The target is a YbjN domain-containing protein from Actinomycetes. Its binding site spans strands and loops that mix charged, polar and hydrophobic side chains. The binder is a nanobody (VHH), which meets this surface with its loops CDR1, CDR2 and CDR3. All structures and binding outcomes here are computed predictions, not assay measurements.

Target sequence: MTSWTEVINYVRIRYEVLEENDDWLRFRLETEGDRTQQVSVHYAPDTLELSSPVGWADKIDMGKLRERAGAEKVGEVDVVDGVALLKHSVPVTDLGVREDFEPALKQIVANADRFERELAGTDDF

Starting nanobody sequence: QVQLVESGGGLVQAGGSLRLSCAASGLIVRGYAMGWFRQAPGKEREFVAAISYRGSTEYADSVKGRFTISRDNSKNTQYLQMNSLKPEDTAVYYCAAGSYGFSTNSSLYRYWGQGTQVTVSS

Structure prediction before any mutation:
């Protein structure tokens, strides 16, 4: 049985929590080159959905972003409030936060931060 | 529950100064892009200033050199210092926070305060 509380506690100990409510939280991580990246995690009964921003949808080449994300198999692309997000869902049934959540978190952060750098040229997220 | 509360508005003579404050709860100001917008009667809401979570700033051309956005992370508050005020600066000023980043486009900010009135008399 996955524990949302375990995910929350994992994050609170390690990262700066920016906002949280009953079924999601938002925080920021340091990445390579003194950059940072924002992540949101949404809890549903059997999955965690991680998302991380890449840039403003009307300022970057969305076609290139979707092509790159698909070809590299690093997640789906969505647009929320005008922001392009990289999204990835993790099944958490019967596994620990460290075995599934931590690797997925590191992967989405690295990929979204890289796409932001390459497609937007910013570190605003 | 995110809440942004503006204060510091009021009546001031042209050429005067005001400092607006925006106190936040439910989010950490340091981690968000923060902005100021204003709306005069009969006009659309317009961008005034923004500060990214890293401290980079942007200003509308009409206020550049006169207004300064800043923040005090220990008080979870952002500020707009307004100098050399003109009657054209008369408006309701709104504090805003962007979920993901900052923009001059008001539709891209998730959280908003209720506004504080600034009136500049000639």

Residues are numbered sequentially along each chain, not by an antibody scheme, and every edit is in the binder.

## Trial 1: G31A, Y100F and F102Y

If G31A, Y100F and F102Y are made, the nanobody is predicted to bind worse than the starting design. Before the edits, Y100 in CDR3 rests against target P53, V83, L85 and F125. G31 in CDR1 grazes target L18 and R28, and F102 in CDR3 grazes target W56. The variant cannot be placed reliably on the target, so contacts do not show which edit matters. None is kept.

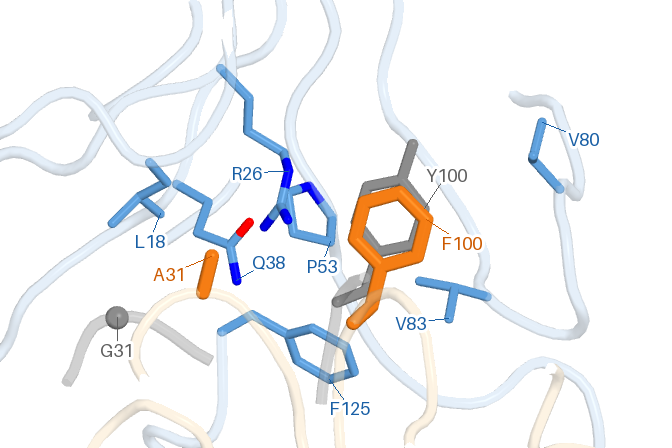
Y100F and G31A near target L18, P53, V83 and F125, with old side chains in gray, new ones in orange and target residues in blue. Only one of the repeated predictions is pictured each time, with dashes for its possible hydrogen bonds; the discussion ignores those that don't recur across predictions.

## Trial 2: R30H, Y53L and L108E

Together, R30H, Y53L and L108E are predicted to be unfavorable for binding. In the starting design, R30 in CDR1 forms a salt bridge with target E16. Y53 in CDR2 lies against target R28, D124 and F125 and hydrogen-bonds to T36, while L108 in CDR3 touches target W56. Weakening a charge pair, removing a ring or putting an acid beside tryptophan could each be costly, but the variant's position is too uncertain to tell. The starting design stays.

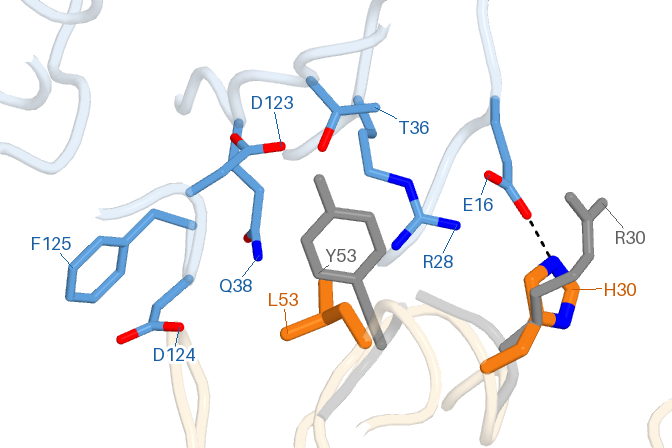
Y53L and R30H with target E16, R28, T36, D124 and F125.

## Trial 3: S103H

The S103H variant's modelled engagement with the target remains about steady. This CDR3 serine only brushes target W56, whereas histidine sits against W56 and K59 and hydrogen-bonds to D58. The added contacts bring no clear gain, and the edit is not adopted in this trial.

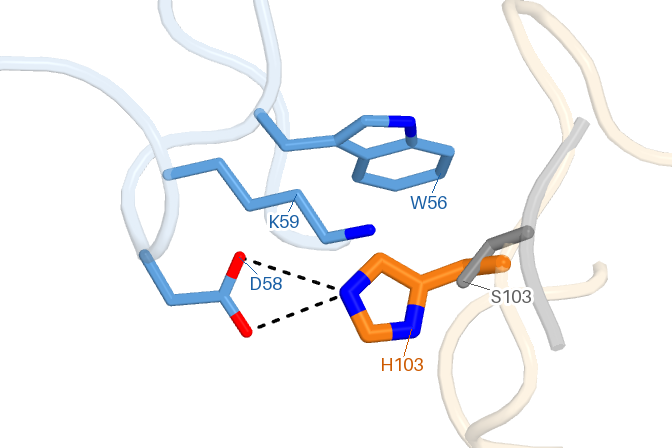
S103H beside target W56, D58 and K59.

## Trial 4: S99P, F102P and S103H

The prediction for S99P, F102P and S103H places the variant far above the starting design. In CDR3, P99 keeps the serine's backbone hydrogen bond to target Q38 and also bonds to R26. Where F102 only grazes target W56, P102 makes a backbone hydrogen bond to it and contacts D124. H103 again meets target W56, D58 and K59. Elsewhere, binder S52 and S56 gain hydrogen bonds to target D124, while binder Y32 and Y100 lose contact with target L18 and L85, respectively.

Since S103H alone changes little, the prolines may help by holding CDR3 in a shape that fits the site, though their separate effects are unknown. All three edits are carried forward.

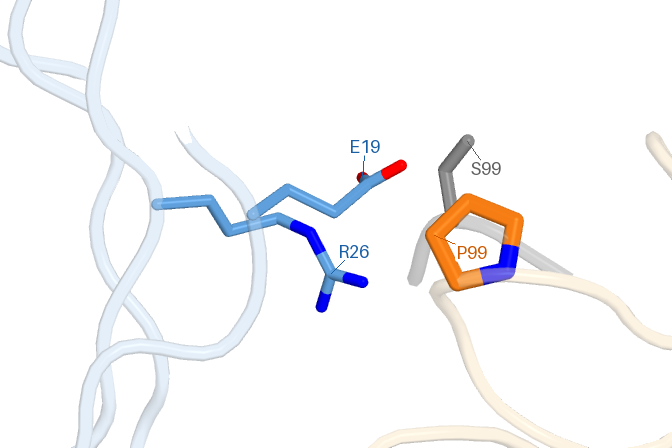
S99P with target E19 and R26.

## Trial 5: R30K, Y100I and G101Y

With R30K, Y100I and G101Y, the nanobody is expected to bind far worse than the best design so far. Beforehand, binder R30 pairs with target E16, and binder Y100 nestles among target Q38, P53, W56, V83 and F125. G101 in CDR3 lightly touches target W56, D124 and F125. Lysine keeps the charge, but isoleucine lacks the ring and tyrosine may crowd the glycine's space. No dependable bound structure is available to check these ideas, and the edits are dropped.

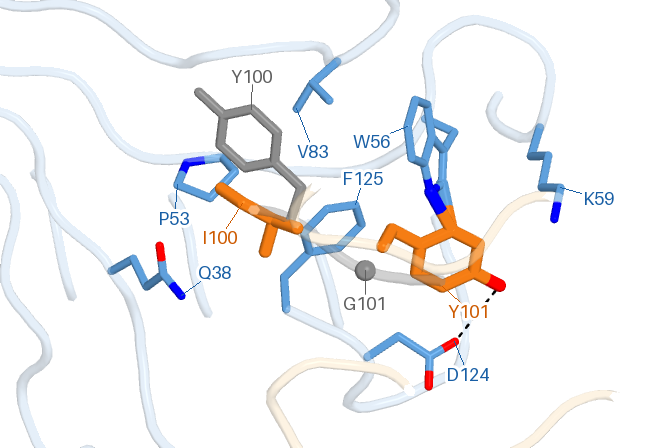
Y100I and G101Y among target P53, W56, V83, D124 and F125.

## Trial 6: Y100R

Y100R is computed to be strongly unfavorable for binding. The tyrosine occupies a largely hydrophobic patch formed by target P53, W56, V83 and F125, and the arginine variant has no reliable placement. A flexible, charged side chain is probably a poor substitute for a ring here. Y100 stays.

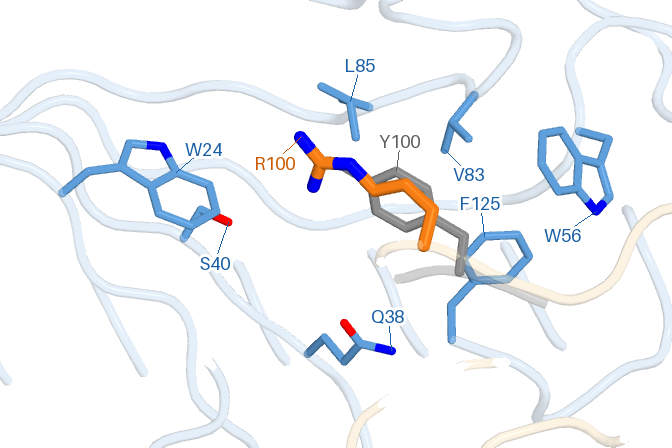
Y100R with target Q38, W56, V83, L85 and F125.

## Trial 7: S56R

The S56R variant's predicted engagement with the target intensifies. In CDR2, the serine's hydrogen bond to target D124 gives way to an arginine salt bridge with the same residue. Target D123 and D124 make this loop acidic, which plausibly explains why a positive charge suits it. S56R is carried forward.

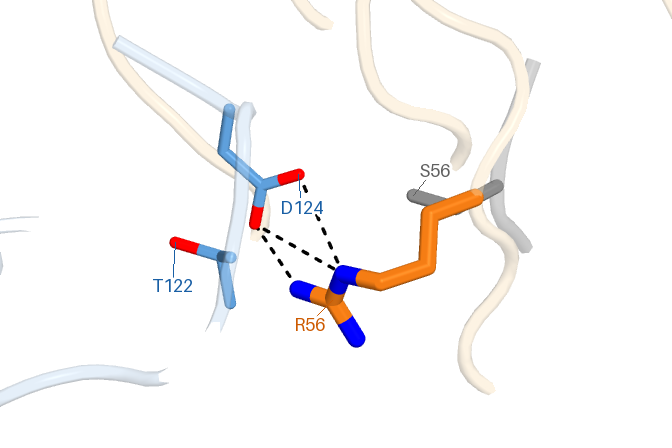
S56R beside target T122 and D124.

## Trial 8: G98N

Modelling places G98N above the best design so far. The CDR3 glycine has no lasting contact with the target, while asparagine lies against target W56. Binder R30 also gains packing with target E16, although binder Y100 loses contact with target Q38 and binder Y111 loses its hydrogen bond to target E19. Fuller coverage of the tryptophan may account for the gain. G98N is carried forward.

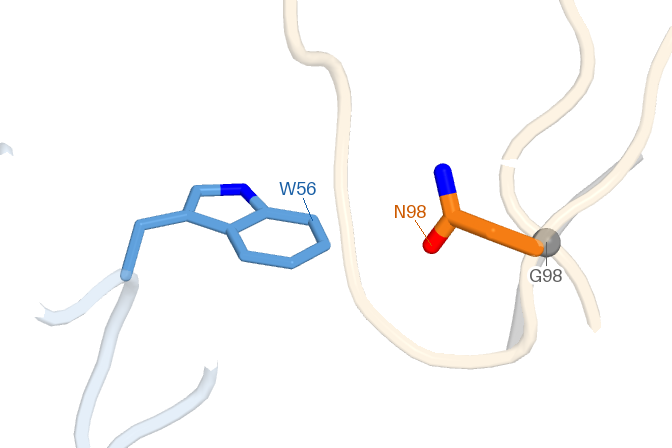
G98N next to target W56.

## Trial 9: Y53H

If Y53H is made, the nanobody is predicted to bind about equally well. Histidine preserves this CDR2 position's packing against target R28 and D124, and trades the hydrogen bond to T36 for one to the backbone of D123. Binder R30 adds a backbone hydrogen bond to target R28. The smaller ring seems to do much the same job, and Y53 stays.

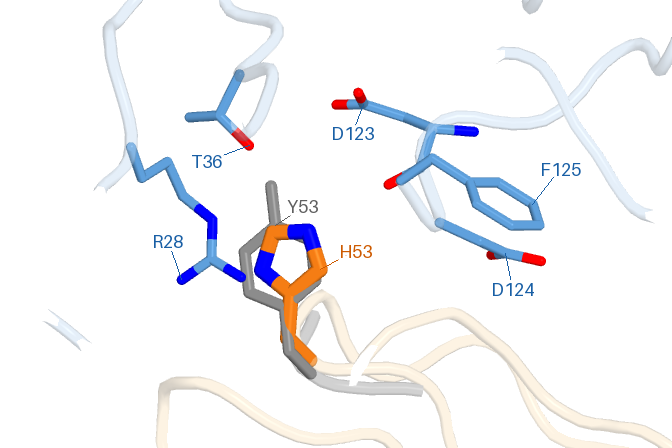
Y53H with target R28, T36, D123 and D124.

## Trial 10: Y53F, R56H and Y100R

The combination of Y53F, R56H and Y100R is predicted to be highly unfavorable for binding. F53 retains contact with target R28 and D124 and adds F125, but loses the bond to T36. H56 offers target D124 a hydrogen bond in place of a salt bridge. R100 reaches target W56, V83 and F125 but no longer P53. Its large effect alone in trial 6 makes Y100R the likeliest cause, though the lost salt bridge may contribute. None of the edits is kept.

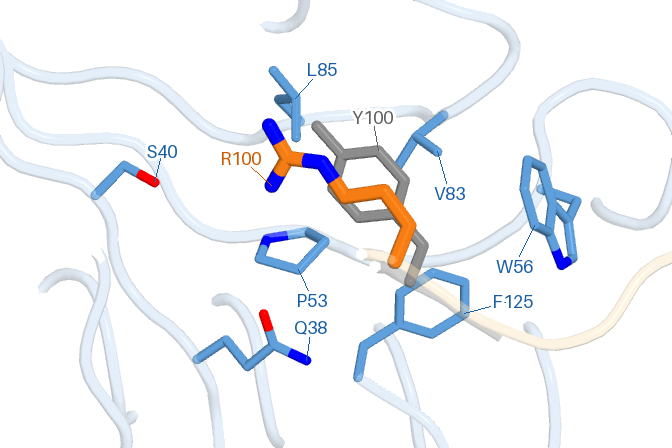
Y100R among target P53, W56, V83 and F125.

## Trial 11: Y100F, G101P and H103S

With Y100F, G101P and H103S, modelled engagement with the target fades sharply. F100 contacts the same target residues as the tyrosine, and P101 presses on target W56, D124 and F125, which glycine only skims. S103 gives up the histidine's contacts with target W56, D58 and K59, and CDR1 contacts also shift. The cost could come from the lost histidine, a backbone strained by proline or the missing tyrosine hydroxyl. The trial cannot separate these, and the edits are discarded.

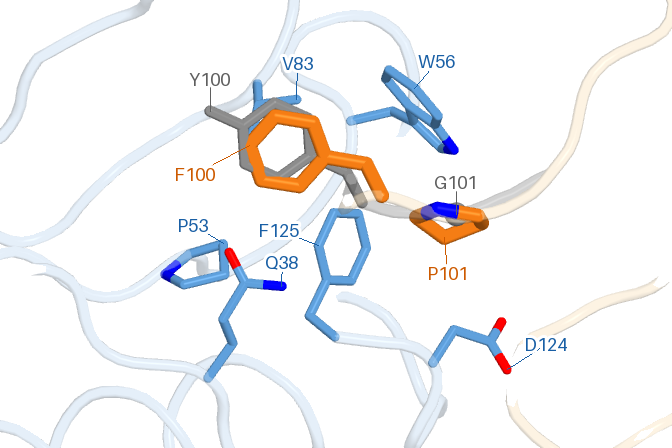
Y100F and G101P with target P53, W56, V83, D124 and F125.

## Trial 12: Y100T

The calculation puts Y100T far below the best design so far. Threonine still touches target V83 and F125 but loses P53 and W56. It is uncharged, so the result suggests that size and shape matter too: a short side chain cannot span the patch. Y100 stays.

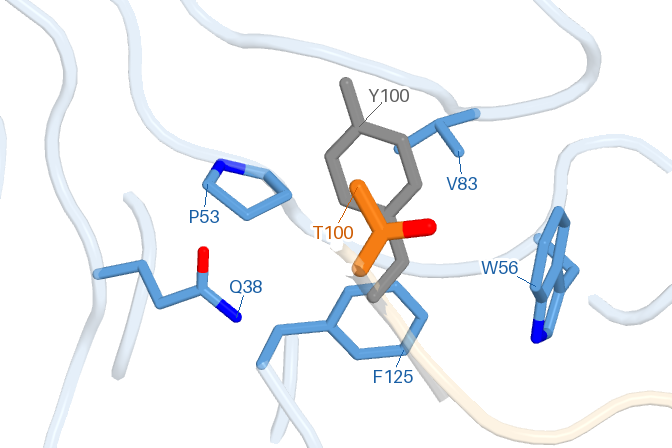
Y100T near target P53, W56, V83 and F125.

## Trial 13: Y53F

If Y53F is made alone, the nanobody is expected to bind about as well as before. Phenylalanine stays against target R28 and D124 but lacks the hydroxyl that bonds to T36. Together with Y53H, this suggests that the bond is dispensable as long as a ring remains. The edit is not adopted.

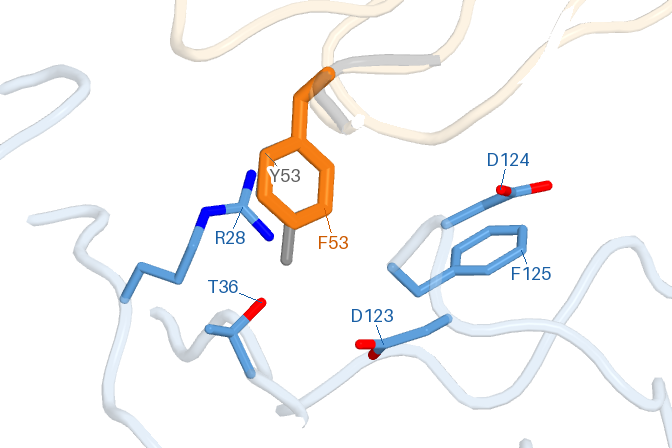
Y53F with target R28, T36 and D124.

## Trial 14: Y32K

Y32K is predicted to be unfavorable for binding. In CDR1, the tyrosine's hydrogen bond to target E19 becomes a salt bridge, but the lysine also comes close to the positive target R26. Binder G31 shifts its backbone hydrogen bond from target R26 to R28, and binder R30 loses packing with target E16. Repulsion and these shifts may outweigh the new charge pair. Y32 stays.

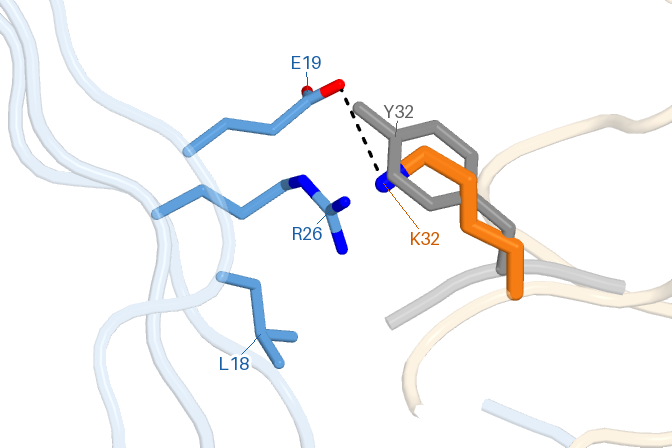
Y32K beside target L18, E19 and R26.

## Trial 15: S52D, G101P and R110K

With S52D, G101P and R110K, predicted engagement with the target falls steeply. In CDR2, S52 rests against target D124, so aspartate brings negative charges together. In CDR3, R110 forms a salt bridge with target E19, which lysine loses while sitting near target R26. P101 contacts target D124 and F125 more closely than glycine does, and binder R54 loses its hydrogen bond to the backbone of target D34. Like charges and a constrained backbone are both plausible causes, and none of the edits is kept.

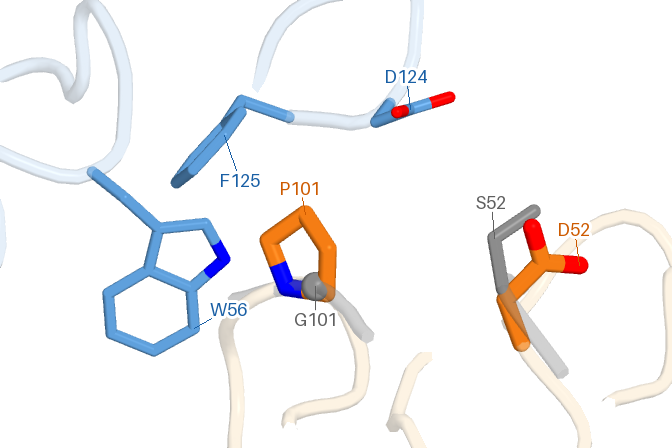
G101P and S52D with target W56, D124 and F125.

## The resulting design

The best design overall carries S56R, G98N, S99P, F102P and S103H. It is predicted to bind far better than the starting nanobody, and its interface is modelled with confidence.

Final sequence: QVQLVESGGGLVQAGGSLRLSCAASGLIVRGYAMGWFRQAPGKEREFVAAISYRGRTEYADSVKGRFTISRDNSKNTQYLQMNSLKPEDTAVYYCAANPYGPHTNSSLYRYWGQGTQVTVSS

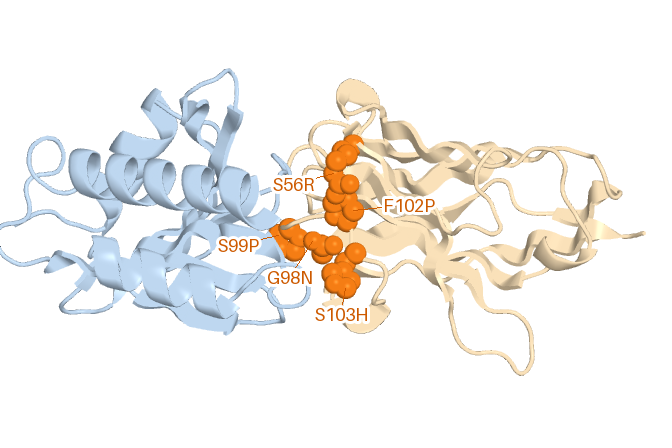
The whole final complex, with the target in pale blue, the binder in pale orange and side chains that differ from the start as orange spheres.

## What the predictions favor

The predictions favor a CDR3 that covers target W56 and its hydrophobic neighbors. Binder Y100 spans target P53, W56, V83 and F125, and appears to need its large aromatic side chain. Binder N98, P102, H103 and L108 also meet target W56, while the backbone of binder P99 bonds to target R26 and Q38. Asparagine at 98 helps as a single edit, whereas P99, P102 and H103 are supported as a set.

In CDR2, they favor positive charge toward the target's acidic loop, with binder R56 pairing with target D124 and the unedited binder R54 with target D123. Binder position 53 accepts tyrosine, phenylalanine or histidine. Binder R30 holds target E16, and binder Y32 and R110 hold target E19.

The clearest things to avoid in the binder are arginine or a small side chain at 100, and lysine at 32, where reaching target E19 also means approaching R26. An acid at binder position 52, lysine at 110 and replacements for G101 also look risky, though that evidence comes only from combined edits.